The starting design is a nanobody that sits against a helical surface of Major surface protein 3, from Burkholderiaceae. All structures and outcomes here are computed predictions, and none comes from an experiment.

Target: MSQQPTPDEGRQSQLEQMEAAVGHLQDSVRSQSIAAGAAKGLAFSLVETLGALIGDPDLPEHARSGYEALRDKVNELMAAPERP

Starting design: EVQLVESGGRLVRTGGSLRLSCAASGSTSGINVMGWFRQAPGKEREVVALIALASGSTWHADFVKGRFTISRDNAKNTVYLQMNSLKPEDTAVYYCAAFDLGGFSDYWGQGTQVTVSS

Here is the predicted structure of the unmutated complex.
């Protein structure tokens, strides 16, 4: 008997993917393992993608809250001063 | 797989203009941002300009503001960098980049050399 993911499992996986991307970026910036310019490119991509997701009027509240929290984290990264 | 091919780099005089092109091919459906970076000898690679493909929003580094403009051809998977009022300090290899957020992936071209002579 095979199991197939439900639509809710697909939606949960998307949120987890965004969480992983934000976490990976945070870790890369903190460890200085990514150049500041490349970090800005990925941060720009995250903010644009999260904004589009948050703008969906049919988005469930728990997903919206998760995406908004992630966008706040990325905005904090972009507001941090560049390394001297 | 995504392949990026830059073109248009050449020798130009100070004050001149140049237009760089970057054609994207392959599995491009996941790409949501493209941009231009540059690297001069002995220096770190730095971001020049970025464009969000869905919204059309752009970002330009302060050192090129007012002189360089990123744009996209809606009919093709191509981005451009219009470079005006070129200075010797703009001499570098210019790289096109594309960012696939879902896979946390970045793709880079092989670069095109821009040389600005006095």
């Amino acid at each position: 008997m095979s199991q197939q993911p439900t639509p809710d499992e697909g939606r949960q996986s998307q949120l987890e993917q965004m969480e992983a991307a934000v976490g990976h970026l945070q870790d890369s910036v903190r460890s200085q393992s990514i150049a500041a310019g490349a970090a800005k490119g990925l941060a720009f991509s995250l903010v644009e993608t999260l904004g589009a997701l948050i703008g969906d009027p049919d988005l469930p509240e728990h997903a919206r809250s998760g995406y908004e929290a992630l966008r706040d984290k990325v905005n904090e990264l972009m507001a941090a001063p560049e390394r001297p | 797989e995504v392949q990026l091919v830059e073109s248009g780099g050449r020798l130009v005089r100070t004050g001149g203009s140049l237009r760089l092109s970057c054609a994207a091919s392959g599995s491009t459906s996941g790409i949501n941002v493209m941009g231009w970076f540059r690297q001069a000898p002995g220096k770190e690679r730095e971001v020049v300009a970025l464009i969000a493909l869905a919204s059309g929003s752009t970002w330009h580094a302060d050192f090129v503001k007012g002189r360089f403009t990123i744009s996209r051809d809606n009919a093709k998977n191509t981005v451009y960098l219009q470079m005006n009022s070129l200075k010797p300090e703009d001499t570098a290899v210019y790289y096109c980049a594309a960012f696939d957020l879902g896979g946390f992936s970045d793709y880079w071209g092989q670069g095109t050399q821009v040389t600005v002579s006095s």

Numbering runs sequentially along each chain, without an antibody scheme. In the binder's CDR1, Asn32 hydrogen-bonds to target Ser45, and Val33 rests against target Phe44 and Ser45. In CDR2, Leu50 and Trp59 meet target Phe44, while Ala52 and Ser55 meet target Glu48. In CDR3, Phe99, Leu101 and Phe104 cover a hydrophobic patch that includes target Leu25, Leu42 and Leu46. This design is the first baseline, meaning the best design so far.

## Variant 1

Q: Assume N32Q and S55H are introduced. Is binding predicted to drop?

A: Yes, it is predicted to drop. In the baseline, binder Asn32 and Ser55 hydrogen-bond to target Ser45 and Glu48, respectively. Larger side chains may not fit those spacings, but the variant cannot be placed reliably.

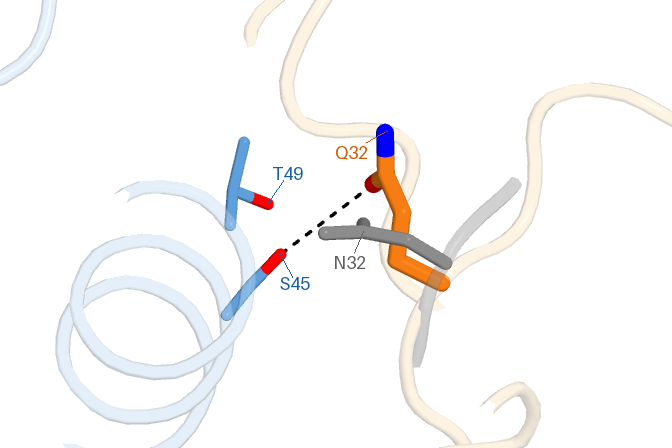
N32Q is shown with the old side chain gray, the new one orange, and target Ser45 and Thr49 blue. Only one of the repeated predictions is pictured each time, with dashes for its possible hydrogen bonds; the text goes by what most predictions agree on, which may be fewer bonds.

## Variant 2

Q: With V33R and L101W, is binding tightened or loosened?

A: Loosened, by the prediction. Binder Val33 and Leu101 both lie against the target helix around Ser45. Bulky replacements may crowd it, though their positions are uncertain.

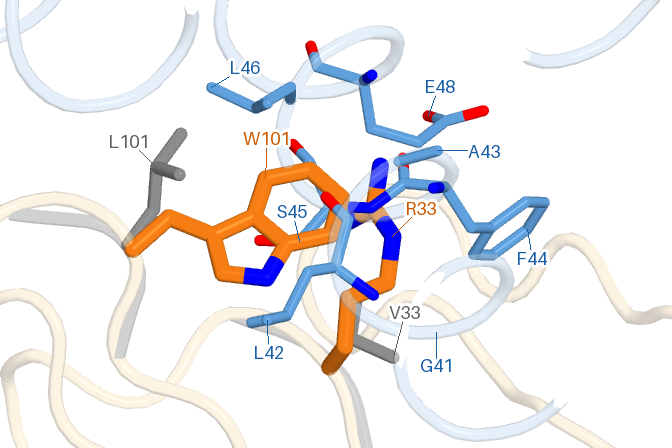
V33R and L101W are overlaid on the earlier pose, near target Phe44, Ser45 and Leu46.

## Variant 3

Q: How would binding shift with A52V and S57N?

A: It is expected to weaken. Binder Ala52 rests on target Glu48, and binder Ser57 grazes target Phe44 and Glu48. No dependable pose emerges to explain the decline.

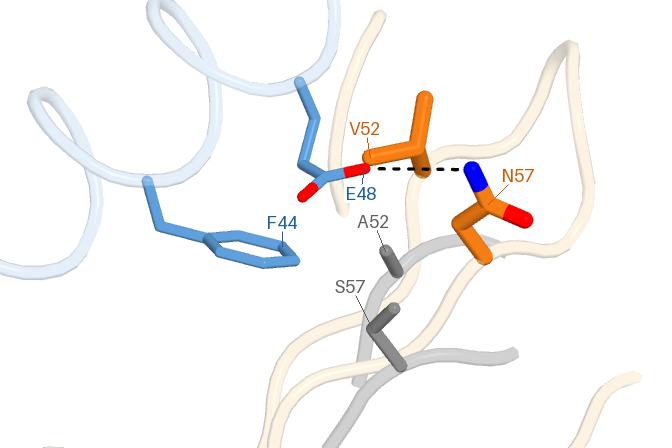
A52V and S57N appear beside target Phe44 and Glu48.

## Variant 4

Q: After S57R and L101I, does the binder attach better?

A: Yes, it is predicted to attach far better, and both changes enter the baseline. Binder Ile101 keeps leucine's contacts with target Ser45 and Leu46, trades Thr49 for Leu42, and adds a backbone hydrogen bond to Ser45. Binder Arg57 only brushes target Phe44, while binder Ser55 gains a backbone hydrogen bond to target Glu48. Isoleucine's branching may seat the loop better, but neither change is tested alone.

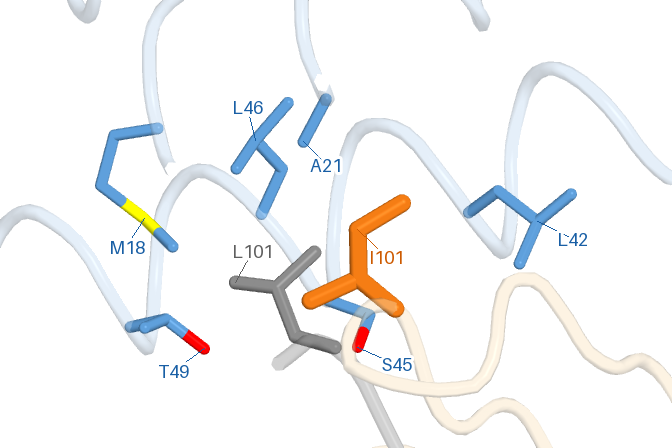
L101I appears with target Leu42, Ser45 and Leu46.

## Variant 5

Q: Is there any binding benefit from S55T and I101L?

A: None, the pair is a predicted liability. Binder Thr55 still hydrogen-bonds to target Glu48, but the backbone bond disappears. Binder Leu101 loses target Leu42 and Ser45, including another backbone bond. These losses plausibly explain the decline.

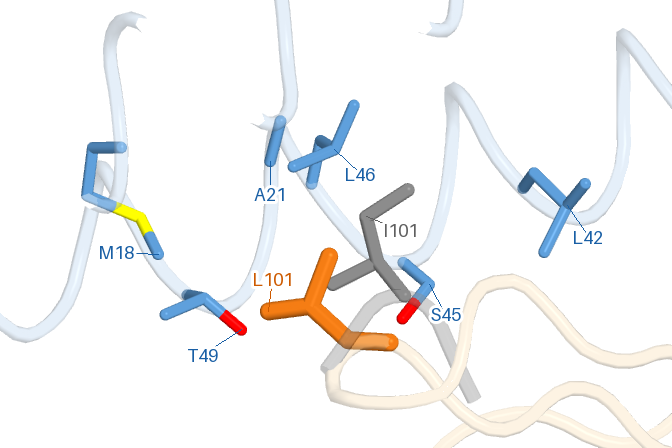
I101L appears with target Leu42, Ser45, Leu46 and Thr49.

## Variant 6

Q: Assume V33S and L50M are introduced. Is binding predicted to drop?

A: No, it is predicted to rise, and both changes are kept. Binder Ser33 stays against target Phe44 and hydrogen-bonds to target Ser45, which binder Asn32 releases. Binder Met50 retains target Phe44 but gives up Lys40 and Gly41. Binder Ala52 and Arg57 now reach target Phe44 and Glu48, respectively. Pairing two serine hydroxyls may contribute to the gain.

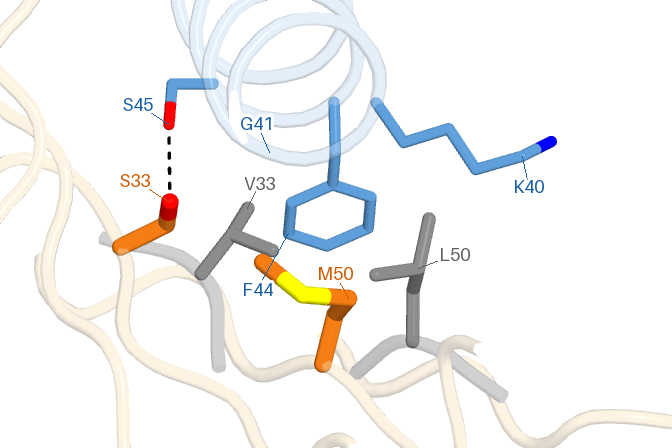
V33S and L50M appear with target Lys40, Gly41, Phe44 and Ser45.

## Variant 7

Q: With I101M and F104V, is binding tightened or loosened?

A: Greatly loosened, as modelled. Binder Ile101 contacts target Met18, Ser45, Leu46 and Thr49, whereas methionine merely skims Thr49. Binder Phe104 spans target His24, Leu25, Ser28, Ile34 and Leu42, a surface that valine scarcely reaches, probably because it is too small.

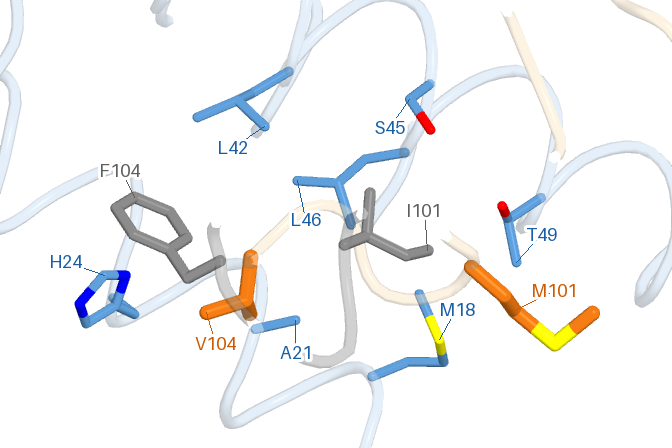
I101M and F104V appear with target His24, Leu42 and Thr49.

## Variant 8

Q: How would binding shift with S33R and S105D?

A: It is expected to weaken sharply. Arginine may not fit where binder Ser33 meets target Ser45, and replacing binder Ser105 could put a charge beside hydrophobic target Leu42. Without a trustworthy pose, both explanations remain tentative.

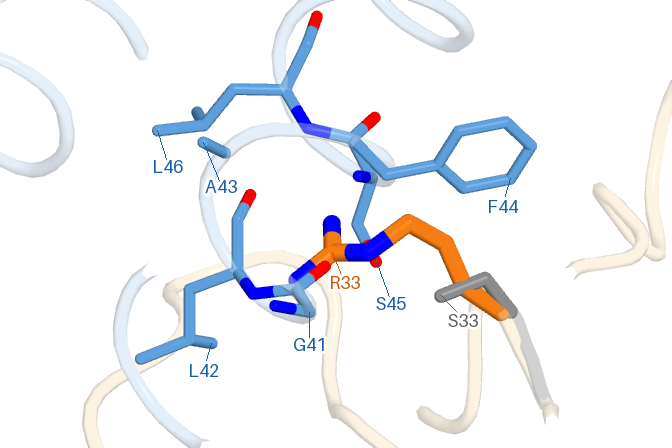
S33R is overlaid on the earlier pose, near target Phe44 and Ser45.

## Variant 9

Q: After F99Y and F104V, does the binder attach better?

A: No, it is predicted to attach far less well. Binder Tyr99 keeps target Gly41 and Leu42 and hydrogen-bonds to the backbone of target Ala38. Binder Val104, however, retains only target His24. The lost hydrophobic coverage may outweigh the new bond.

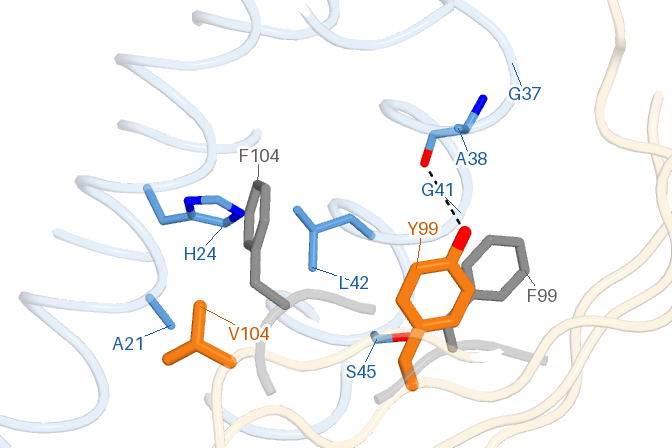
F99Y and F104V appear with target His24, Ala38 and Leu42.

## Variant 10

Q: Is there any binding benefit from I101N and F104P?

A: None, the predicted cost is large. Binder Asn101 forms hydrogen bonds to target Ser45 and Thr49 but loses Met18, and binder Pro104 just grazes target His24. Polar groups must shed water to pair up, so the new bonds probably repay little of the lost packing.

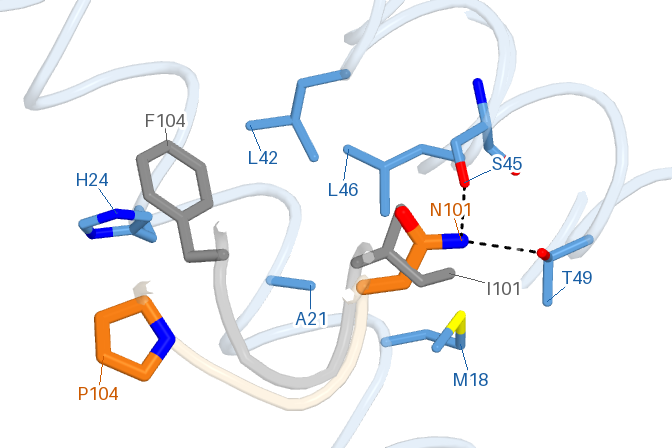
I101N and F104P appear with target His24, Ser45 and Thr49.

## Variant 11

Q: Assume A52N and I101L are introduced. Is binding predicted to drop?

A: Yes, a drop is predicted. Binder Asn52 meets target Phe44 and Glu48 just as alanine does, while binder Leu101 trades target Met18 and Thr49 for Leu42. These contacts do not reveal which change is responsible.

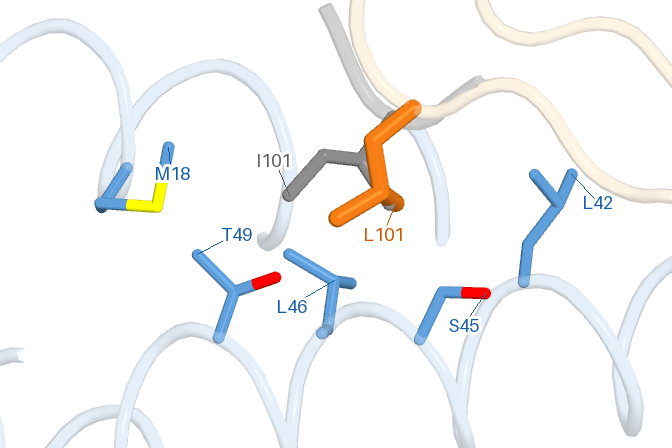
I101L appears with target Met18, Leu42 and Thr49.

## Variant 12

Q: With D100Q and G103S, is binding tightened or loosened?

A: Tightened, by the prediction, and both changes join the baseline. Before and after, binder residue 100 only brushes target Leu42, and binder residue 103 makes no lasting contact. The contacts do not explain the gain, though altered loop charge or flexibility might.

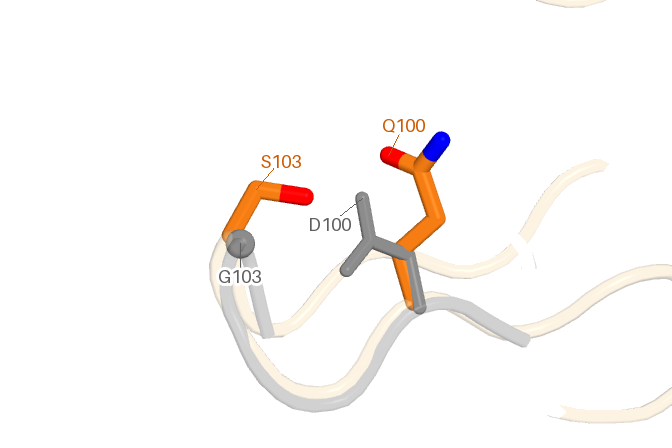
D100Q and G103S appear with no target residue close enough to draw.

## Variant 13

Q: How would binding shift with M50L and I101L?

A: It is expected to stay about level, so the baseline stands. Binder residue 50 still meets target Phe44, and binder residue 101 still meets target Ser45 and Leu46, consistent with exchanges between similar hydrophobic side chains.

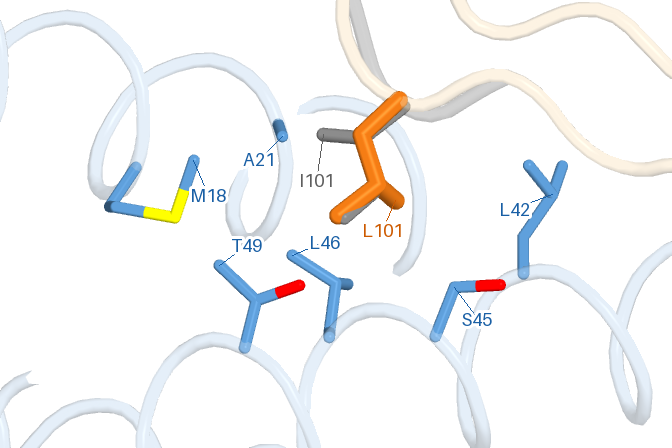
I101L appears with target Ser45 and Leu46.

## Variant 14

Q: After I51F and F104I, does the binder attach better?

A: No, it is predicted to attach less well. Binder residue 51 hardly reaches target Phe44 in either form. Binder Ile104 meets target Ala21 and His24 but loses Leu25, Ser28, Ile34 and Leu42, suggesting that hydrophobicity cannot replace the ring's reach.

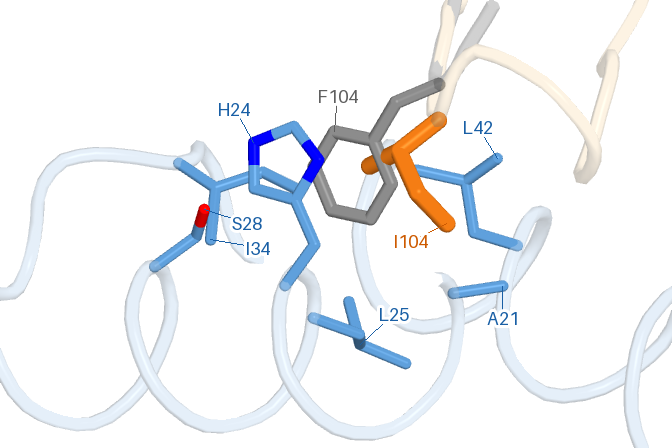
F104I appears with target His24, Leu25, Ile34 and Leu42.

## Variant 15

Q: Is there any binding benefit from A52L and S55E?

A: Neither benefit nor harm is predicted, and the changes are not kept. Binder Leu52 preserves the contacts with target Phe44 and Glu48. Binder Glu55 exchanges serine's faint touch on target Glu48 for contact with the target's own Ala52. This edge seems to have some room.

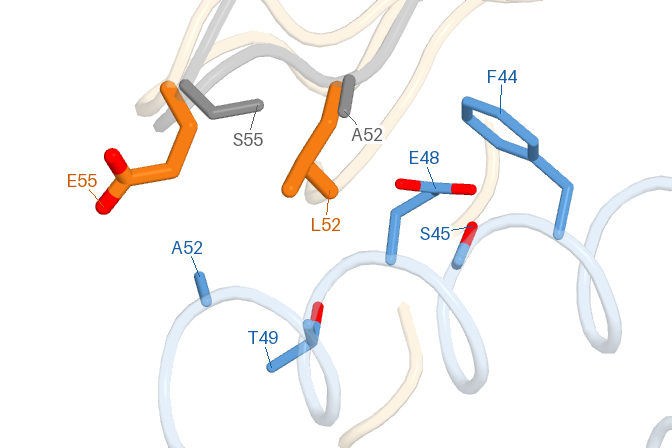
A52L and S55E appear with target Phe44, Glu48 and Ala52.

## Variant 16

Q: Assume I101Y and D106L are introduced. Is binding predicted to drop?

A: Yes, it is predicted to drop steeply. Binder Tyr101 leaves target Ser45 and Leu46 for Met18, Thr49 and a hydrogen bond to Gln14. Binder residue 106 moves from target Ala38 to Leu42. The unchanged binder Phe104 loses target Leu25 and Ile34, suggesting that the loop is displaced.

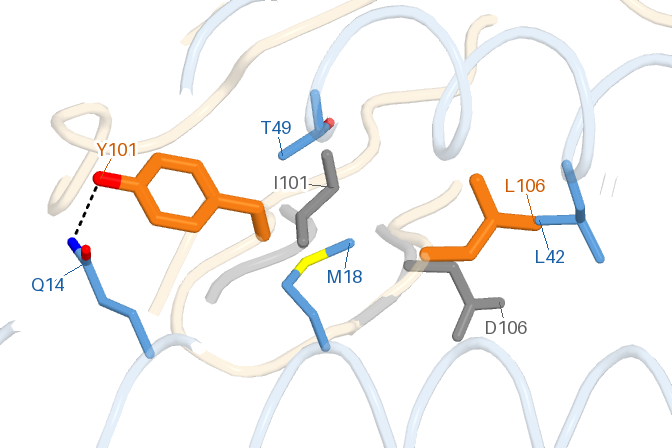
I101Y and D106L appear near target Gln14, Met18, Leu42 and Thr49, with the old binder overlaid on the new pose.

## Variant 17

Q: With S33V and I101L, is binding tightened or loosened?

A: Much loosened, as modelled. Binder Val33 still touches target Phe44 and Ser45 but lacks the hydroxyl that bonds to Ser45. Binder Leu101 keeps target Ser45 and Leu46 and adds Thr49. Since variant 13 tolerates I101L, the missing hydroxyl is the likelier cause, although it is not isolated.

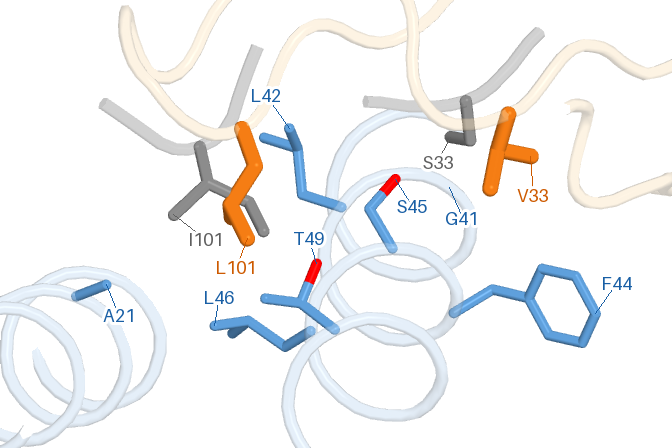
S33V and I101L appear with target Phe44, Ser45 and Leu46.

## The final design

The best design is variant 12, carrying V33S, L50M, S57R, D100Q, L101I and G103S. It is predicted to bind far better than the start, and its interface is modelled with confidence.

Final sequence: EVQLVESGGRLVRTGGSLRLSCAASGSTSGINSMGWFRQAPGKEREVVAMIALASGRTWHADFVKGRFTISRDNAKNTVYLQMNSLKPEDTAVYYCAAFQIGSFSDYWGQGTQVTVSS

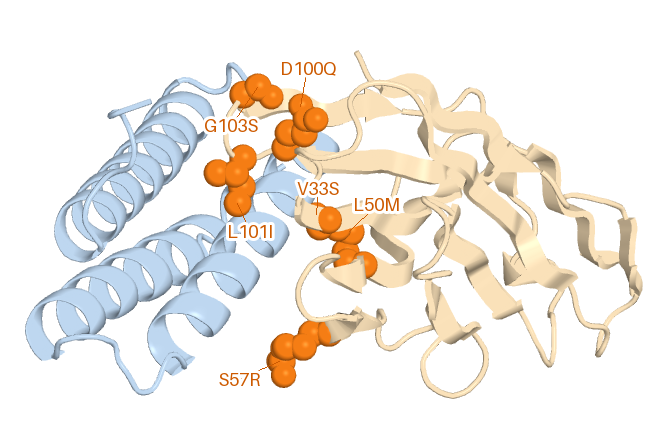
The final complex shows the target in pale blue and the binder in pale orange, with side chains that differ from the start as orange spheres.

The predictions favor a hydrophobic CDR3: Phe104 across target His24, Leu25, Ser28, Ile34 and Leu42, Phe99 over target Ala38, Gly41 and Leu42, and Ile101 against target Ser45 and Leu46. They also favor a small hydroxyl side chain at binder position 33 to pair with target Ser45. Binder Met50, Ala52 and Trp59 surround target Phe44, and binder Arg57 forms a salt bridge with target Glu48 in the final model. Binder Gln100 and Ser103 are favored together despite little direct contact.

Because changes come in pairs, each single-position preference is an inference. With that caution, the predictions favor avoiding smaller residues at binder position 104, arginine or a return to valine at 33, and methionine, asparagine or aromatic rings at 101, where leucine is at best tolerated. They consistently favor keeping the target's hydrophobic patch covered over adding hydrogen bonds at its expense.